# Mutations in a minibinder against archaeal ribosomal protein eL20

The target is the archaeal large ribosomal subunit protein eL20.

Target sequence: MKAYRVVGKFPNGRTIQDFSQDVVATDEDDARHRVESSFGSRHRVTRRAMNIASIEQIDPATSTEPKVISAFRDGAPSAPAASSEEE

Starting minibinder: PPPYLSFKEIKELLKTLPVEEAFDVFYDAIERQGDELSDAMIQELFKILAAKYEAWQAEKQNN

All structures and changes in binding described here are computational predictions, not laboratory measurements.

## The contacts around target R44 and R48

Under L37F, predicted binding to the target is essentially unaffected. Binder residue 37 lies in the loop between helices 2 and 3 and hydrogen-bonds to target R48 through its backbone, which phenylalanine does just as leucine did. A few contacts lapse elsewhere at no evident cost, and the starting design is retained.

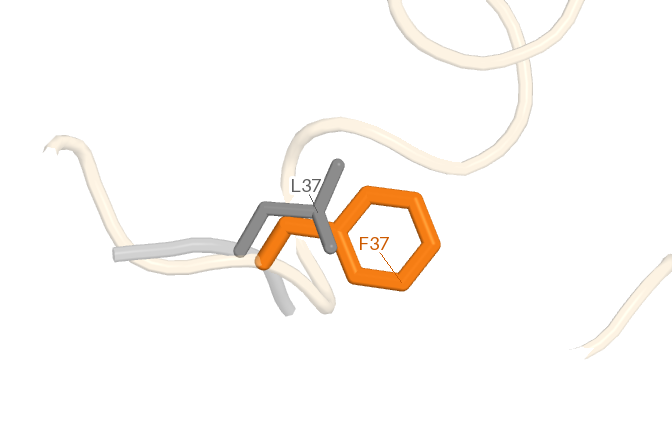
L37F is shown with the old side chain in gray and the new one in orange; target residues, blue in close-ups, are too distant to be drawn here. Here and below, any dashes link polar atoms that lie close in one sampled model; some don't hold up in repeat predictions, and the text doesn't count them.

Under F23T, I42Y and Q43M, the interface is predicted to become much weaker. In the starting binder, F23 rests on target R14, T15 and I16, I42 lies against target R48 and A49, and Q43 hydrogen-bonds to target N51 and the backbone of target R48 and M50. Methionine cannot reproduce those bonds, and tyrosine may be too bulky, but the variant cannot be reliably placed on the target and the cause remains open.

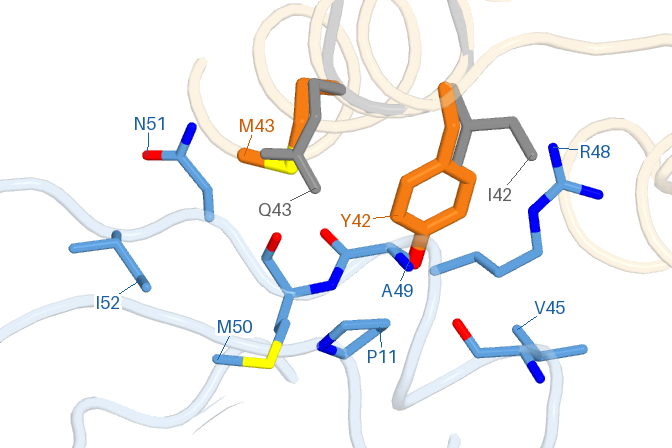
I42Y and Q43M are overlaid on the earlier design's pose, near target R48, A49, M50 and N51.

Together, E20D, I30E and L45M seem to enhance predicted affinity. On binder helix 2, I30 offers only nonpolar contact with target V45. E30 keeps that contact and adds salt bridges to target R44 and R48 and a backbone hydrogen bond to R44. Binder D20 gains a backbone hydrogen bond to target R14, while residue 45 has no persistent partner before or after. Charge pairing with the arginines plausibly contributes, and all three mutations are carried forward.

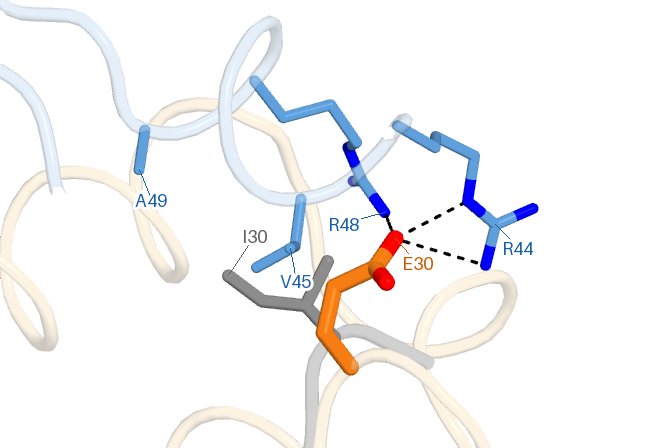
I30E is shown with target R44, V45, R48 and A49.

## The nonpolar surface around target P11 and I16

Introduced into the binder, F26M, D35G and Y53H give a lower computed affinity than the best design so far. M26 keeps target P11 and V45 but loses A49, G35 gives up a salt bridge to target R44, and H53 on helix 3 keeps target I16 but loses T15. Each mutation removes something, so none can be blamed alone.

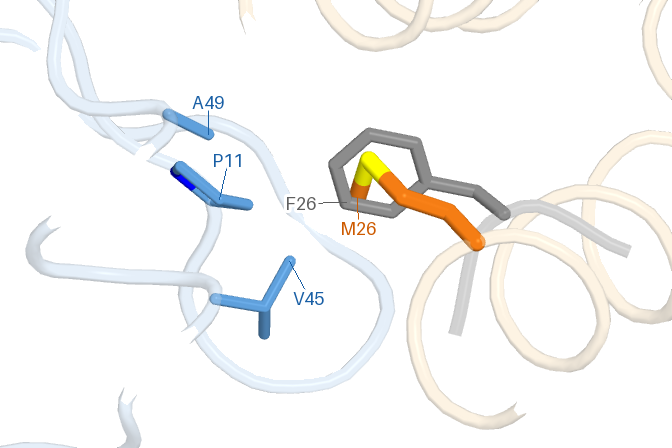
F26M is shown with target P11, V45 and A49.

Under F26L, F46Y and E54A, predicted binding is far worse, and no dependable binding arrangement emerges. Binder F46 on helix 3 normally lies against target K9, F10, P11, I16, A49 and N51, a largely nonpolar site where an added hydroxyl may be hard to accommodate. The variant also shrinks binder residue 26 and removes the acid that pairs with target K9, either of which could contribute.

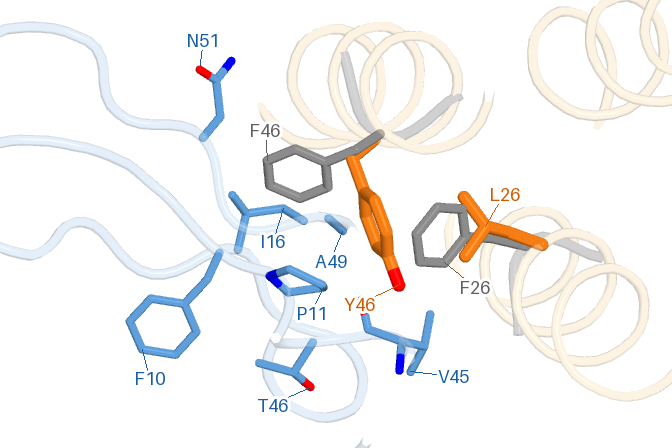
F46Y and F26L are overlaid on the earlier design's pose, near target F10, P11, I16, V45 and A49.

## The binder's N-terminus and the helix faces over target I16

Under P1G, the modelled interface becomes stronger. Neither proline nor glycine at the binder's N-terminus makes lasting contact with the target, so the contacts do not explain the gain. G1 joins the best design so far.

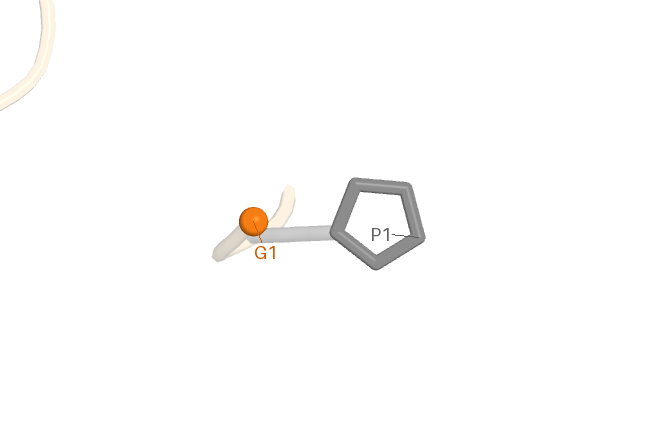
P1G is shown with no target residue near enough to be drawn.

F26Y, F46W and Y53F seem to diminish predicted affinity sharply, leaving the binder's position uncertain. The original binder rings cover target P11, V45 and A49 (F26), the site around target F10 and P11 (F46), and target T15 and I16 (Y53). All three positions stay aromatic, which suggests that ring size or hydroxyl placement matters at one or more of them.

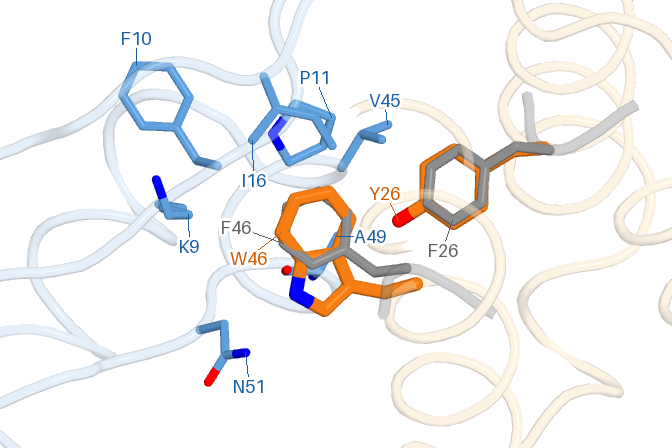
F46W and F26Y are shown with target F10, P11, I16, V45 and A49.

Introduced together, K47Q, A50M and Y53M leave the expected affinity about the same. On binder helix 3, A50 touches only target I16, whereas the longer M50 also reaches target K9 and N51. Binder Q47 just grazes target N51, M53 loses target T15, and E54 loses its salt bridge to target K9. Gains and losses may cancel, and the mutations are not kept.

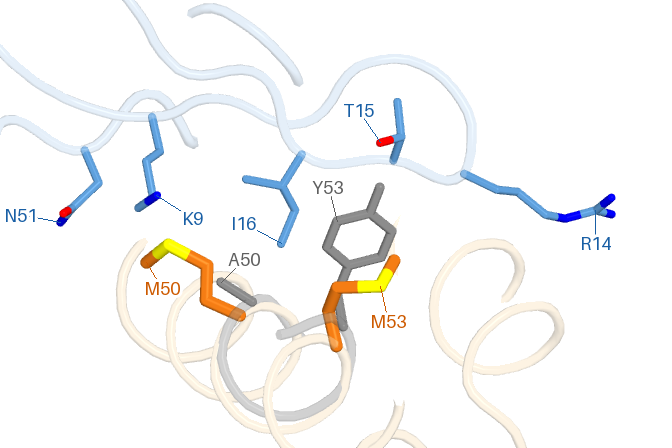
Y53M and A50M are shown with target K9, T15, I16 and N51.

Under Y53L alone, predicted binding is worse. Leucine still meets target I16 but no longer reaches T15, and farther along the helix binder Q43 loses hydrogen bonds to target R48, A49 and N51. The broad tyrosine ring may help seat helix 3 in a way that leucine does not.

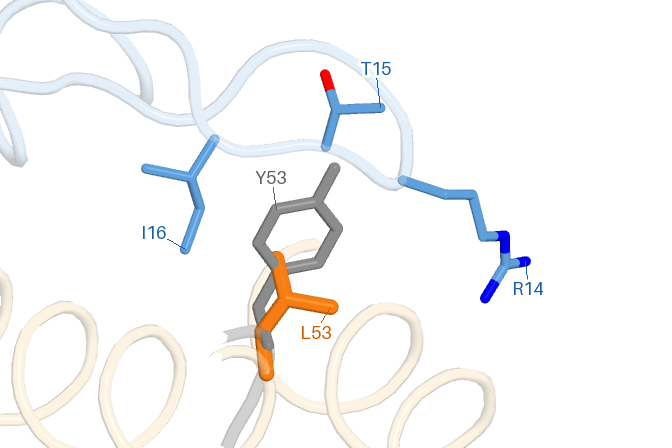
Y53L is shown with target R14, T15 and I16.

## The target helix from R44 to A49

Under I42S, the interface is expected to become much weaker, and the variant has no well-defined bound position. Binder I42 on helix 3 lies against target R48 and A49. A small, polar serine probably cannot cover the alanine and the aliphatic part of the arginine. Alongside the earlier variant containing I42Y, this suggests a preference for a medium-sized hydrophobic side chain.

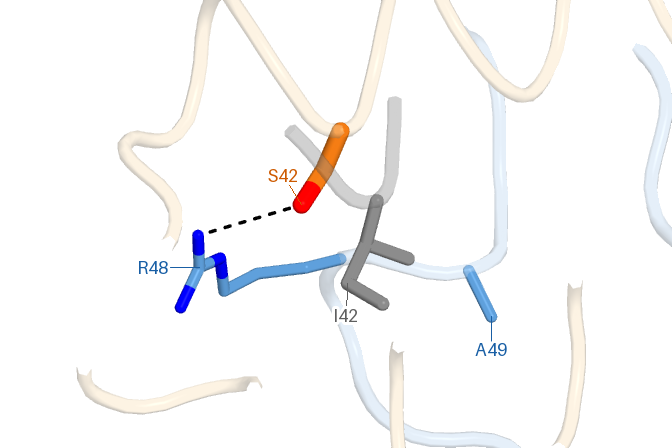
I42S is shown with target R48 and A49.

E30V, L37F and A50M seem to diminish modelled affinity. Binder V30 still touches target V45 but loses the polar bonds to target R44 and R48. Binder F37 keeps its backbone bond to target R48, and binder M50 again extends to target K9 and N51. The missing charge is the likeliest cause, although this variant does not isolate it.

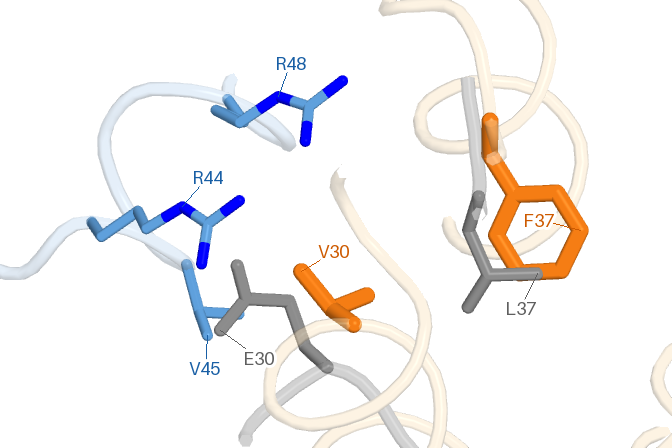
E30V and L37F are shown with target R44, V45 and R48.

## The site between target F10 and N51

Introduced into the binder, Y4L, F46M and A50M give an improved predicted affinity. Binder M46 keeps the phenylalanine's contacts with target F10, P11, I16 and A49 but gives up K9 and N51, which binder M50 now covers. Binder residue 4, in a loop, stays off the interface. Because A50M brings no net gain in its earlier combinations, the two flexible methionines may work as a pair, though a role for Y4L cannot be excluded. All three mutations are carried forward.

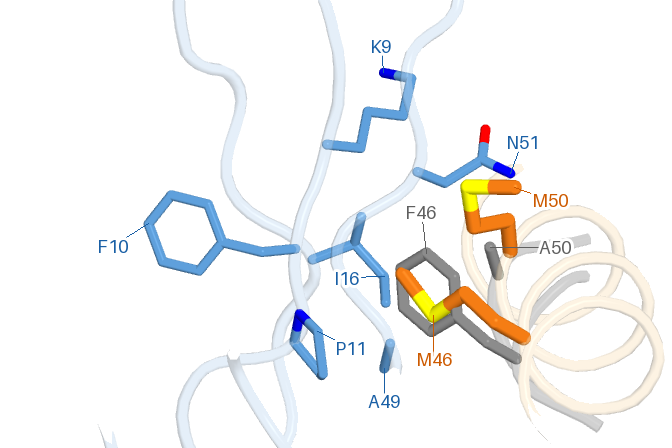
F46M and A50M are shown with target K9, F10, P11, I16, A49 and N51.

Under E30V, M46F and E59A, computed binding is far worse than that of the best design so far. The restored binder F46 again reaches target K9 and N51, now shared with binder M50, while V30 loses the salt bridges to target R44 and R48. Binder residue 59 has no stable contact in either form. The lost charge, crowding on helix 3, or both could be responsible.

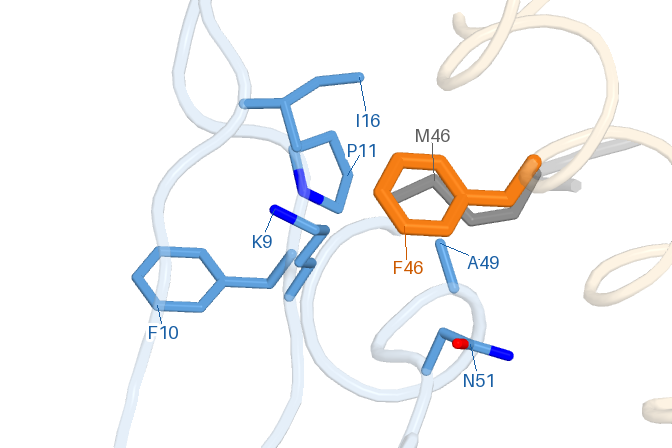
M46F is shown with target K9, F10, P11, I16, A49 and N51.

## The acidic residues facing target R44 and R48

Under E30V alone, the interface is predicted to become much weaker. Valine preserves contact with target V45, but the salt bridges to target R44 and R48 and the backbone hydrogen bond to R44 disappear. Binder D35 also loses its pairing with target R44. This variant isolates position 30 and suggests that its glutamate supports a wider charged network, which nonpolar contact cannot replace.

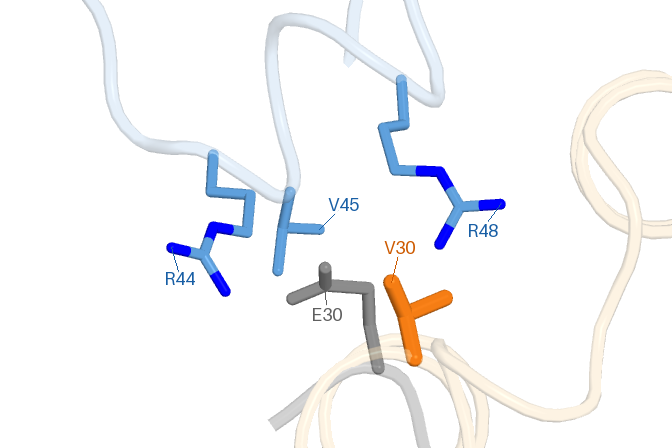
E30V is shown with target R44, V45 and R48.

D39Y seems to diminish predicted affinity greatly. Binder D39, near the start of helix 3, forms a salt bridge with target R48, whereas tyrosine merely lies against that arginine. Contact persists without the charge, so charge pairing is probably what this position contributes.

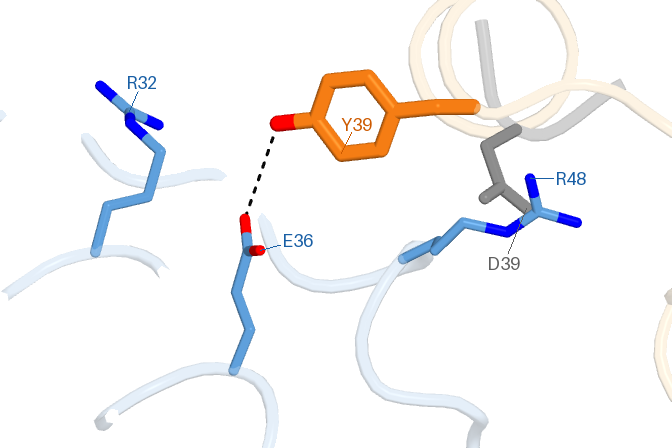
D39Y is shown with target R32, E36 and R48.

## The target segment from P11 to I16 and the neighboring helix

Introduced into the binder, Y53Q compromises the expected affinity. Glutamine keeps contact with target T15 and I16 and adds a hydrogen bond to the I16 backbone, while binder E54 loses its salt bridge to target K9. Reaching T15 is evidently not enough. Taken with Y53L, the result suggests that the broad surface of tyrosine suits this site better than either smaller side chain.

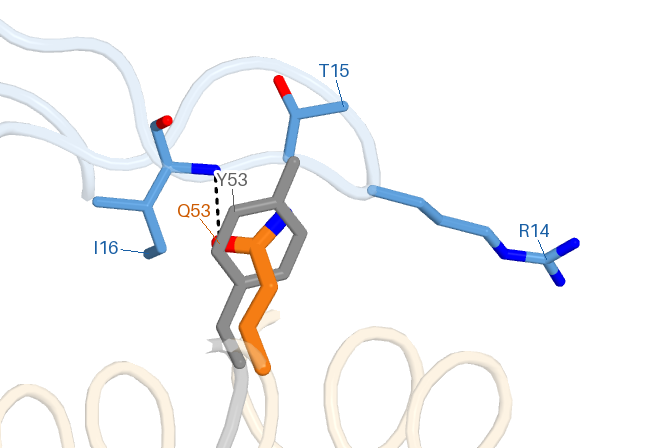
Y53Q is shown with target R14, T15 and I16.

Under F23V, D39N and M46Q, predicted binding is far worse, with no trustworthy placement on the target. The mutations remove the binder's ring over target R14, T15 and I16, neutralize a partner of target R48, and put an amide into the nonpolar site at target F10 and P11. Each is plausibly harmful, but their effects cannot be separated.

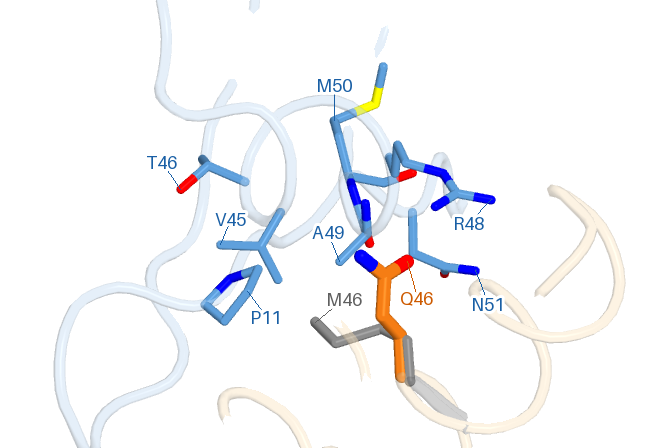
M46Q is overlaid on the earlier design's pose, near target P11, V45, A49 and N51.

Under F26L, Y27H and L49I, the modelled interface becomes much weaker. Binder Y27 on helix 2 spans target P11, G13 and V45 and hydrogen-bonds to the G13 backbone, whereas the shorter histidine retains only V45. Binder L26 trades target A49 for P11, I49 scarcely reaches target I16, and E54 loses target K9. The shorter reach at position 27 is one likely cause among several.

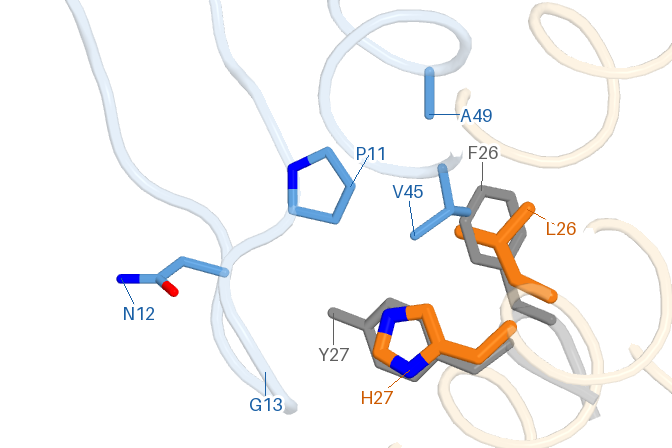
Y27H and F26L are shown with target P11, G13, V45 and A49.

D20E, D24E and E30I seem to diminish computed affinity. Binder E20 adds a salt bridge to target R14, and E24 keeps the one that aspartate made. Binder I30, however, touches only target V45 and leaves the polar bonds to target R44 and R48 unmade. Extra pairing at R14 apparently does not make up for that loss.

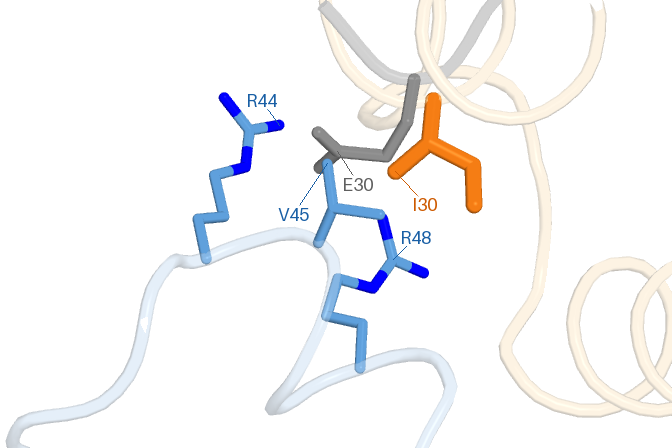
E30I is shown with target R44, V45 and R48.

## The interface as a whole

The best design overall is the variant that introduces Y4L, F46M and A50M, and it also carries P1G, E20D, I30E and L45M. Its predicted binding is far better than that of the starting design, and its interface is modelled with confidence.

Final sequence: GPPLLSFKEIKELLKTLPVDEAFDVFYDAEERQGDELSDAMIQEMMKILMAKYEAWQAEKQNN

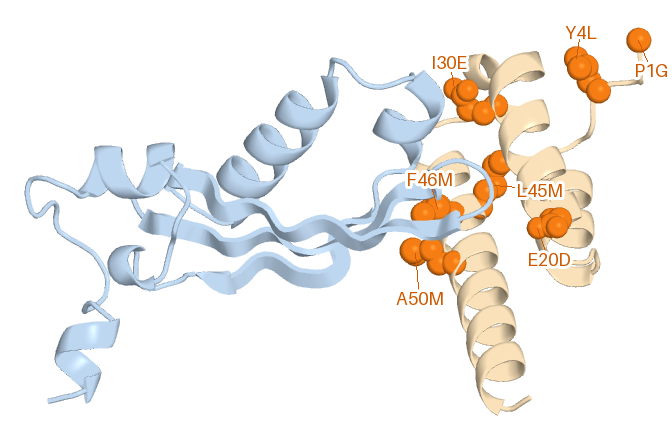
The final complex is shown with the target in pale blue, the binder in pale orange, and side chains that differ from the start as orange spheres.

The predictions favor a binder that meets the target's basic residues with acids. The clearest cases are binder E30, which pairs with target R44 and R48, and binder D39, which pairs with R48. Binder D35, D24 and E54 pair with target R44, R14 and K9 respectively, though none is tested alone.

Between these charges, the predictions favor closely fitted hydrophobic side chains. Single mutations support isoleucine at binder position 42, against target R48 and A49, and tyrosine at 53, over target T15 and I16. Combined mutations give less direct support to methionines at binder positions 46 and 50, the rings of F23, F26 and Y27, and the hydrogen bonds from Y27 and Q43 to the target backbone.

The predictions disfavor uncharged replacements at binder positions 30 and 39, a small polar residue at 42, and leucine or glutamine at 53. Variants with a larger or more polar residue at 46 also fare poorly, although always alongside other mutations.